Q: The target is a TraR/DksA family transcriptional regulator from an unclassified Streptomyces.

Target sequence: MIMDSPHPEHPPHELSVQQARQWLAREREALQAQLADAERGDQWSESTLLATRTASAQELLTEIDQAAQRLEDGVFGTCERCEKDIPVERLEIRPYVRFCVSCQGLPA

Starting nanobody: EVQLVESGGGLVQTGDSLRLSCAASGSIISNSVSAWFRQAPGKQRELVARVIGGGITYYADFAKVRFTISRDTAKQTVYLQMSSLRPEDTAVYYCAVNIDGTDYWGQGTQVTVSS

Predicted complex (target, then binder):
């Protein structure tokens, strides 16, 4: 159960659960709008750039949904291998990362 | 290997504009996340802006009005357009890219805004 606080705890190097939830929701909404535009404009809109944007948006939407699930499971921002906090800068670059730098690349 | 080279920094006056560039050598930007960070003297490095696949952007609150991130996929280059610069924007600005879970960082470019 994720603790819902009216004043989110904001340690120097961690995202609050509420901030993360809002962040993921905003990104999902933007990507869904991008996909809706692509599906609506199927006349001559099939440029290489449009196809690339559609594929990228679909891939990111999947990653965002997986990150949202980790948030509801109480493990967002925690390395799945060593359980240490993932540095905020790493999450700020890519919010869907599952591992800290040390654990990236070799999960076994 | 991906190398990131920032350029465009320098000494400017309060109110000036400046455009930073980050050129990526041999990288694939179309499916990566690109970002700008900055580090002022004595402070922790902080996110300025990022752009992710499909051209979706995010800005820190201090940057929302005055800064614009963009990406030119043909040139493999990420830009940060800064306007209405203030002395508190003085920092080393770093380009960062995440490709397949790996973070790459440039060496940084100094921006100094005199009052």
């Amino acid at each position: 159960m994720i603790m819902d606080s009216p004043h989110p705890e904001h340690p120097p190097h961690e995202l609050s659960v509420q901030q993360a939830r809002q962040w993921l929701a905003r990104e999902r909404e933007a990507l869904q709008a991008q996909l809706a535009d692509a599906e609506r404009g199927d006349q001559w809109s099939e440029s290489t750039l449009l196809a690339t944007r559609t594929a990228s948006a679909q891939e990111l939407l999947t990653e965002i949904d997986q990150a949202a699930q980790r948030l509801e499971d109480g493990v967002f921002g925690t390395c799945e291998r060593c359980e240490k906090d993932i540095p905020v800068e790493r999450l700020e670059i890519r919010p869907y990362v599952r591992f800290c730098v040390s654990c990236q690349g070799l999960p076994a | 290997e991906v190398q990131l080279v920032e350029s465009g920094g320098g000494l400017v006056q309060t109110g000036d504009s400046l455009r930073l560039s980050c050129a990526a050598s041999g990288s694939i930007i179309s499916n990566s996340v690109s970002a700008w960070f900055r580090q002022a003297p004595g402070k922790q490095r902080e996110l300025v802006a990022r752009v992710i696949g499909g051209g979706i952007t995010y800005y820190a609150d201090f940057a929302k009005v005055r800064f614009t991130i963009s990406r030119d996929t043909a040139k493999q280059t990420v830009y940060l357009q800064m306007s209405s610069l203030r002395p508190e924007d003085t920092a080393v600005y770093y380009c960062a890219v995440n490709i397949d879970g790996t973070d790459y960082w440039g060496q940084g470019t100094q921006v100094t805004v005199s009052s």

A: All structures and binding outcomes here come from computation, not from experiment.

Q: Numbering straight along each chain, the first nanobody mutant has N to T at position 31 and Y to E at position 58. What happens?

A: The pair is expected to help, and both mutations enter the parent sequence. The starting nanobody has no reliable pose, whereas this mutant does. In CDR2, E58 forms a salt bridge with the target's R26, hydrogen bonds to its W23 and packs against both. T31, in CDR1, makes no consistent contact. An acid suits the arginine on this target helix, so E58 is the likelier contributor, though neither mutation is isolated.

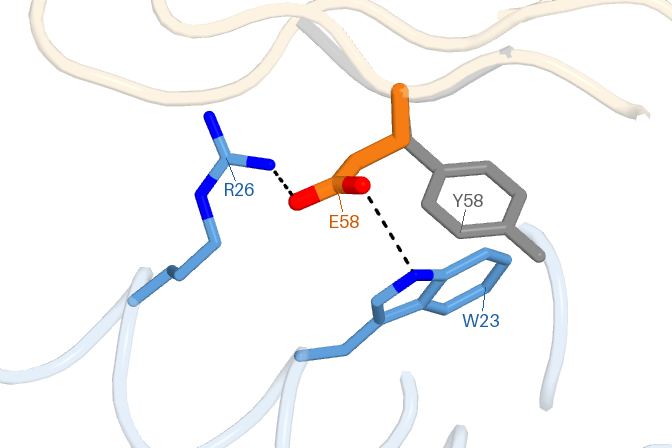
Y to E at position 58 is overlaid near target W23 and R26, with the old side chain gray, the new one orange and the target blue. Each close-up shows one of several predicted models, with close polar atoms joined by dashes; the text goes by what most predictions agree on, which may be fewer bonds.

Q: What about G to Q at position 53, in CDR2?

A: It is expected to make little difference, so the parent sequence stays. The glycine only grazes the target's A30 and Q34, while glutamine reaches its L60. Meanwhile, the nanobody's L47 loses its packing against target E92, which may offset the gain.

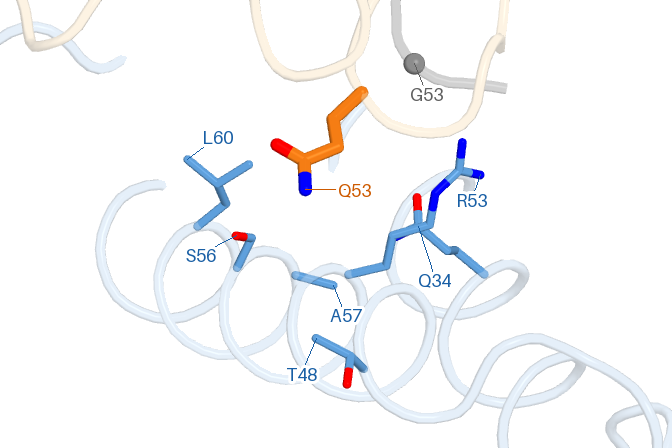
G to Q at position 53 is shown with target Q34, S56 and L60.

Q: And R to Y at position 50, with G to R at position 101?

A: This mutant is expected to hurt badly and is dropped. In the parent sequence, R50 of CDR2 links two parts of the target: it pairs with E27 and lies against W23 on a helix, and hydrogen bonds to the backbone of E92 and I93. Tyrosine cannot supply that positive charge. In CDR3, the backbone of G101 hydrogen bonds to target R90, where another arginine could be repelled. Either mutation might explain why no dependable pose remains.

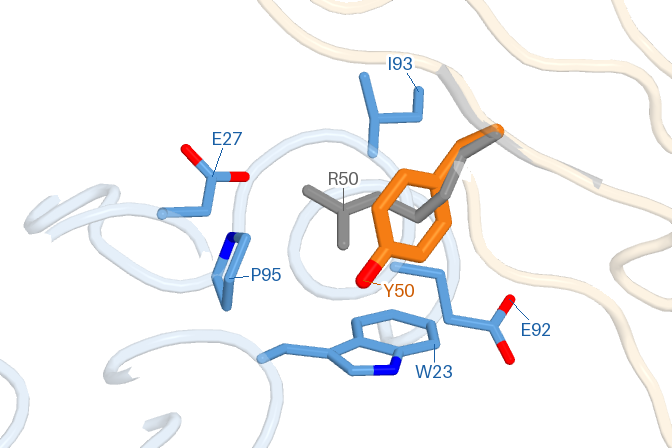
R to Y at position 50 is overlaid near target W23, E27, E92 and I93.

Q: Suppose S to T at position 30, G to Q at position 53 and G to D at position 55 come together?

A: Together they are expected to help, and all three join the parent sequence. Q53 now packs against the target's L31 and Q34, and its amide hydrogen bonds to Q34, a closer fit than glycine offers. Positions 30 in CDR1 and 55 in CDR2 have no stable contacts before or after. Since Q53 alone changes little, one or both companions seem to matter, perhaps by shaping the loops.

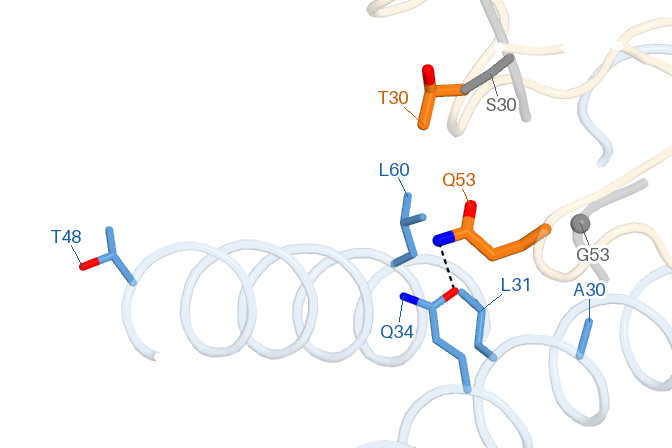
G to Q at position 53 and S to T at position 30 are shown with target A30, L31 and Q34.

Q: How about R to S at position 50, N to L at position 98 and G to S at position 101?

A: Expect these to hurt severely; none is kept. Serine is too short and uncharged to replace the nanobody's R50 at target E27. In CDR3, N98 packs against and hydrogen bonds to target R94, a bond that leucine's side chain cannot make. S101 might also disturb the backbone bond to target R90. With no credible pose, the blame cannot be divided.

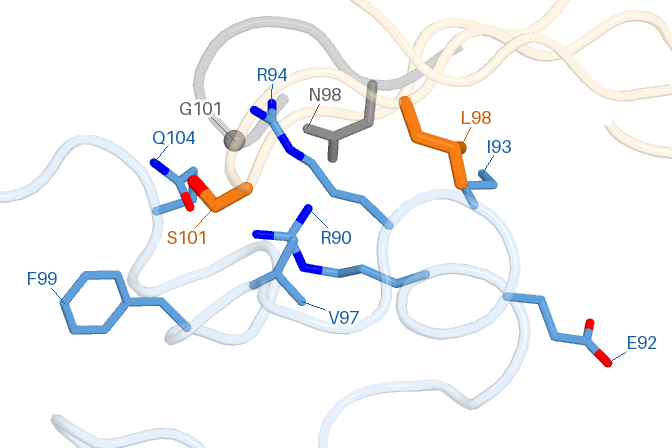
N to L at position 98 and G to S at position 101 are overlaid near target R90 and R94.

Q: What does I to Y at position 99 do?

A: It is expected to hurt, so isoleucine stays. This CDR3 residue only brushes the target's R94, and the larger tyrosine finds no lasting contact. So small a loss does not really explain the result.

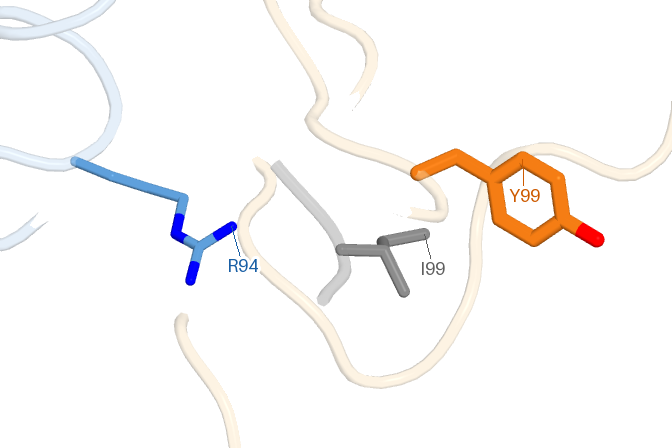
I to Y at position 99 is shown with target R94.

Q: And I to T at position 99?

A: Threonine is also expected to hurt and is set aside. It makes no consistent target contact. Elsewhere, the nanobody's framework residues F37 and R45 come away from target E89, and its Q53 loses the hydrogen bond to target Q34. With both a larger and a smaller replacement faring worse, isoleucine may be supporting the shape of CDR3.

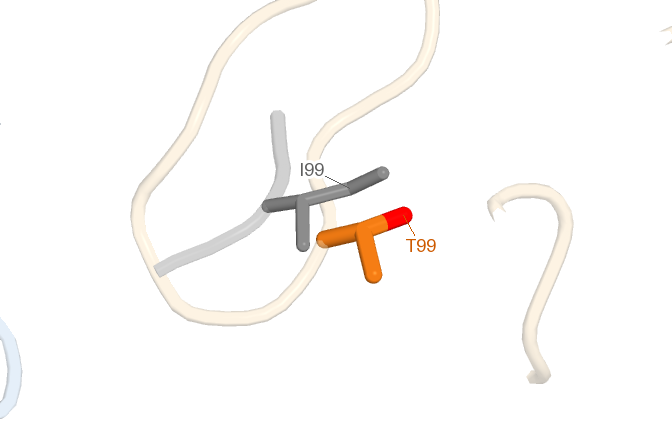
I to T at position 99 is overlaid, with no target residue near enough to draw.

Q: What comes of R to A at position 50?

A: On its own, it is expected to hurt greatly, and R50 is retained. A methyl group can make neither the salt bridge to target E27 nor the hydrogen bond to the backbone of target E92. The model no longer settles on a pose, which suggests that this arginine anchors the interface.

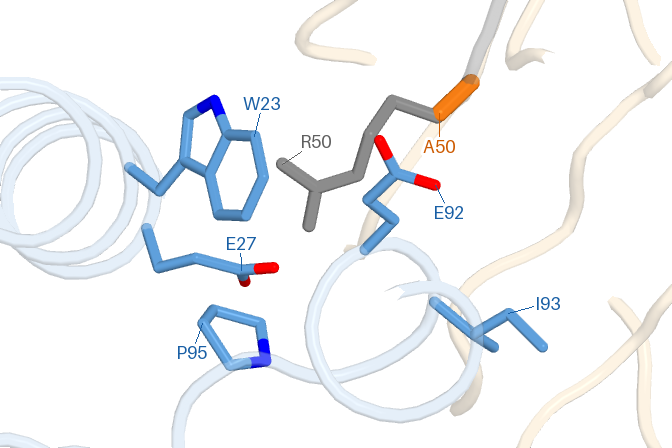
R to A at position 50 is overlaid near target W23, E27 and E92.

Q: Take E to Y at position 58 with N to Y at position 98. How does that fare?

A: The combination is expected to hurt a great deal and is discarded. Restoring tyrosine at 58 removes the charge that pairs with target R26. At 98, a bulky ring replaces the small amide bonded to target R94. No reliable pose emerges, and either change could contribute.

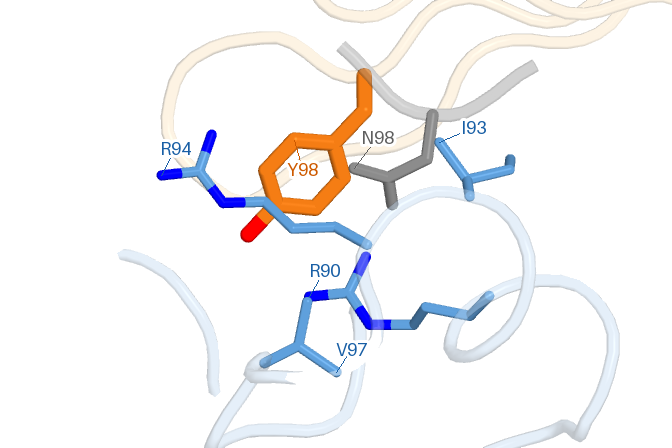
N to Y at position 98 is shown with target R90, I93 and R94.

Q: What about I to R at position 52 and Q to N at position 53?

A: These CDR2 mutations are expected to hurt sharply, so neither stays. The nanobody's I52 rests against target E27. Arginine might seem a match for that acid, but it is much longer, and the nanobody's R50 already pairs with it. Asparagine at 53 may fall short of target L31 and Q34. Without a trustworthy pose, both explanations are tentative.

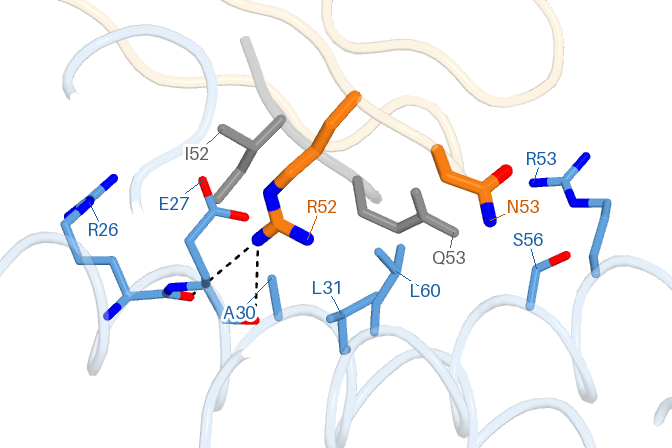
I to R at position 52 and Q to N at position 53 are shown with target E27, A30 and L31.

Q: And I to V at position 52, with N to S at position 98?

A: This pair is expected to leave binding about the same, and the parent sequence stands. Valine still packs against target E27. Serine keeps the packing and hydrogen bonding with target R94 and adds a backbone bond to it. Both preserve the original chemistry in a smaller form. However, the nanobody's Q53 loses its bond to target Q34, and its A96 and D103 lose packing against target I93 and R90, respectively.

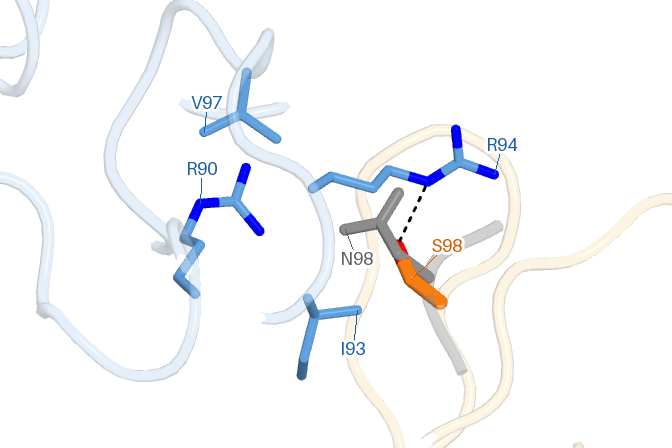
N to S at position 98 is shown with target R90, I93 and R94.

Q: How does R to D at position 50 turn out?

A: Reversing the charge is expected to hurt heavily, and the mutant is dropped. It puts an acid where arginine pairs with target E27 and donates a hydrogen bond to the backbone of target E92. The pose becomes uncertain. Repulsion may contribute, but the alanine mutant shows that losing arginine is enough.

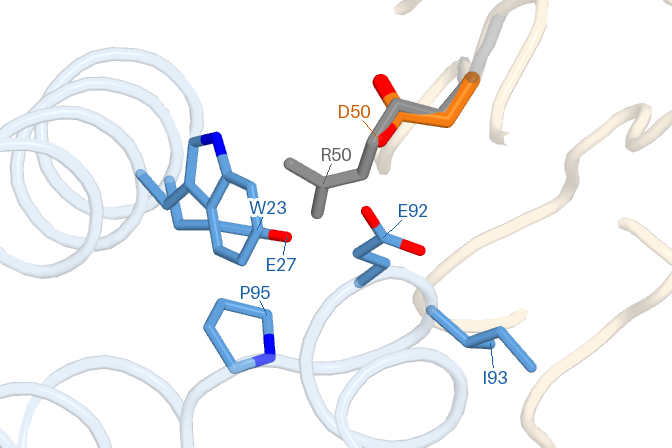
R to D at position 50 is overlaid near target E27, E92 and I93.

Q: Consider R to L at position 50, V to I at position 97 and D to W at position 103. What follows?

A: They are expected to hurt badly and are not carried forward. Leucine gives up the polar bonds of the nanobody's R50. In CDR3, D103 forms a salt bridge with target R90 and packs against it and target I93; tryptophan removes that charge and adds bulk. V97 only skims target I93. No convincing pose survives, and the loss of R50 could account for that alone.

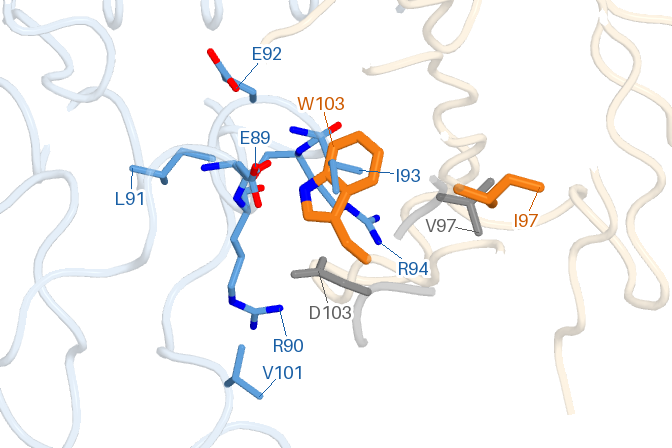
D to W at position 103 and V to I at position 97 are overlaid near target R90 and I93.

Q: What of I to L at position 99, D to Q at position 100 and D to S at position 103?

A: This CDR3 mutant is expected to hurt severely, leaving the parent sequence in place. I99 and D100 lightly touch target R94, and D100 also grazes target Q104. Two negative charges vanish from a loop facing target arginines, including the partner of R90. That may be why the pose is lost, although position 99 is sensitive too.

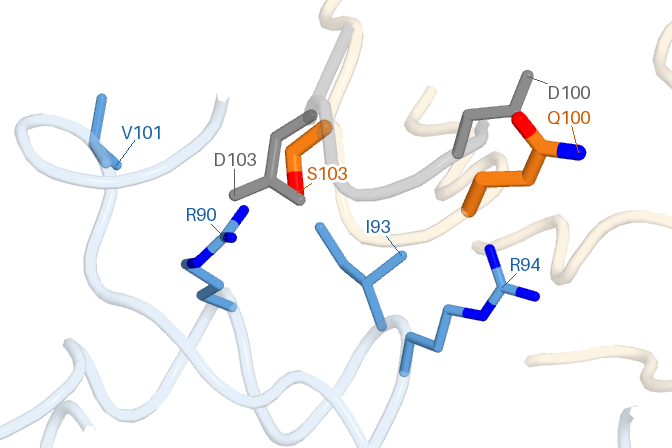
D to S at position 103 and D to Q at position 100 are overlaid near target R90 and R94.

Q: And I to H at position 52, with T to N at position 102?

A: Expect the pair to hurt greatly; it is set aside. Histidine puts a polar ring where isoleucine packs against target E27, while T102 in CDR3 has only glancing contact with target R90 and Q104. The model finds no dependable pose. A poor fit at 52 is plausible, but is not isolated.

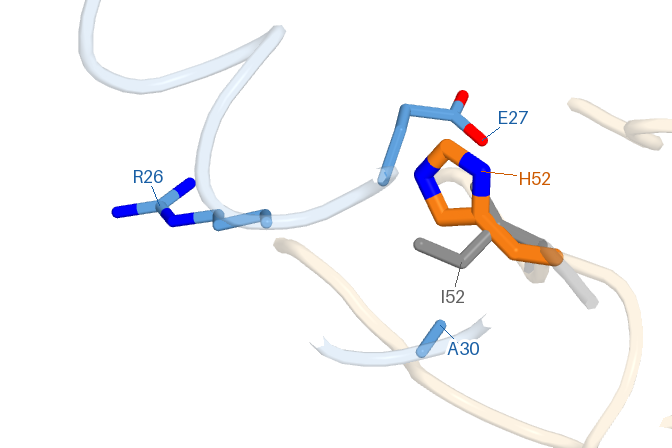
I to H at position 52 is overlaid near target R26, E27 and A30.

Q: What happens with Q to P at position 53 and E to Y at position 58?

A: They are expected to hurt, so neither is adopted. P53 trades the contacts with target L31 and Q34 for a backbone hydrogen bond to target S56. Y58 hydrogen bonds to target R26 and packs against target E27, but gives up the salt bridge and the contacts with target W23. The nanobody's V33 and I56 gain packing against target R94 and Q34, respectively, while its D103 leaves target I93. The gains apparently do not cover the losses.

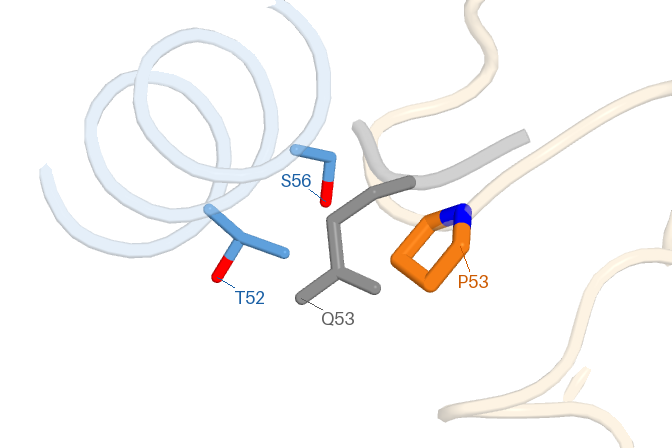
Q to P at position 53 is overlaid near target T52 and S56.

Q: How about D to E at position 103?

A: Although the charge is unchanged, it is expected to hurt a great deal, and aspartate stays. Glutamate is just one methylene longer, yet no reliable pose remains. The fit against target R90 and I93 seems to depend on length as well as charge.

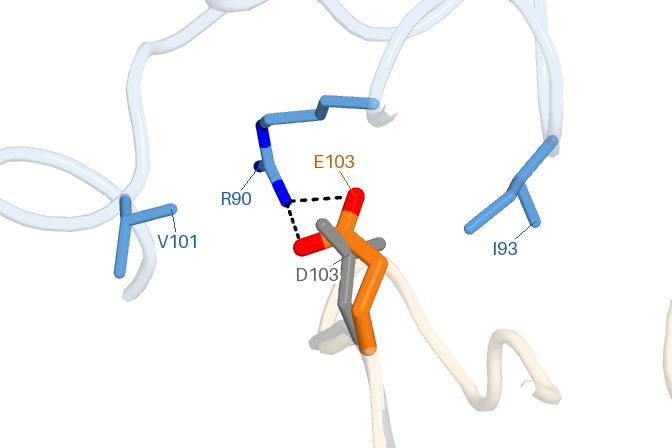
D to E at position 103 is shown with target R90 and I93.

Q: And I to V at position 52, with D to V at position 103?

A: This mutant is expected to hurt sharply and is discarded. Its pose cannot be placed with confidence. V52 kept its packing against target E27 when paired with S98, so suspicion falls on V103, which cannot form the salt bridge to target R90.

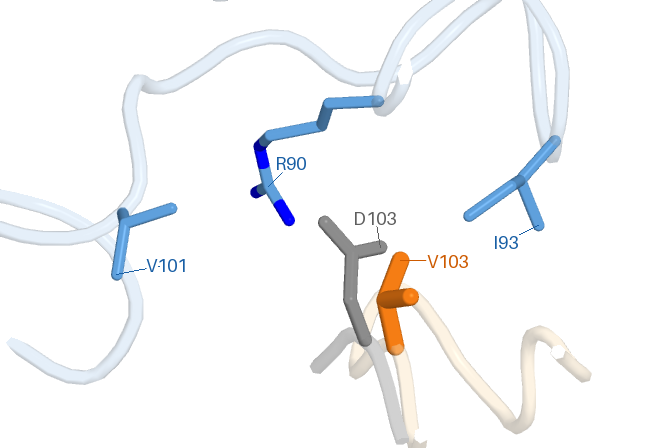
D to V at position 103 is overlaid near target R90 and I93.

Q: What does G to D at position 54 do?

A: It is expected to help greatly and joins the parent sequence. Neither residue at this CDR2 position has a steady target contact. Elsewhere, the nanobody's R50 gains packing against target P95 and a hydrogen bond to target Y96, and its V33 packs against target R94, while its D103 loses contact with target I93. The effect looks indirect, perhaps through loop shape, since aspartate is less flexible than glycine.

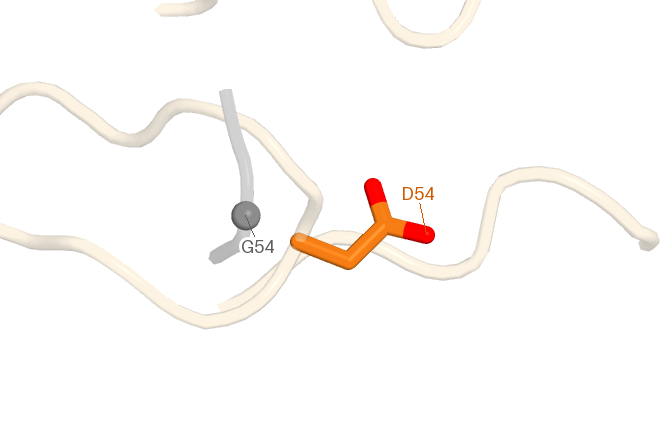
G to D at position 54 is overlaid, with no target residue near enough to draw.

Q: Which design is best overall?

A: That last mutant, which has a confident pose and is predicted to bind far better than the start. It carries T30, T31, Q53, D54, D55 and E58.

Final sequence: EVQLVESGGGLVQTGDSLRLSCAASGSIITTSVSAWFRQAPGKQRELVARVIQDDITEYADFAKVRFTISRDTAKQTVYLQMSSLRPEDTAVYYCAVNIDGTDYWGQGTQVTVSS

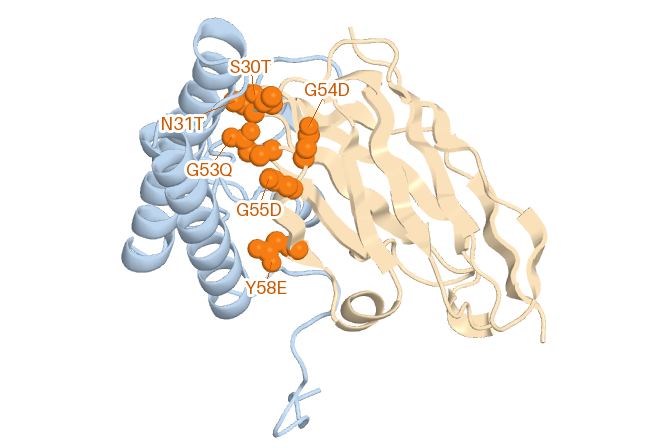
The final complex shows the target in pale blue, the nanobody in pale orange and side chains differing from the start as orange spheres.

Q: What does this target want from a binder?

A: The predictions favor complementary charges in precise places. Nanobody R50 links target E27 to the stretch from E92 to Y96. Nanobody D103 pairs with target R90, and E58 with target R26. In the final model, nanobody D55 also pairs with target R53 and hydrogen bonds to target Q34, with D54 apparently helping indirectly.

Around those charges, they favor a branched hydrophobic residue at 52 against target E27, glutamine at 53 against target L31 and L60, and a small polar residue at 98 for target R94. The nanobody's framework contributes too, with F37 and W105 packing against target E89 and I93, and R45 pairing with target E89.

They argue against replacing the nanobody's R50, changing its D103 even to glutamate, or swapping its I99 for tyrosine or threonine. Bulky residues at 52 and 98, tyrosine at 58 and the loss of glycine at 101 also look unfavorable, though that evidence comes only from combined mutations.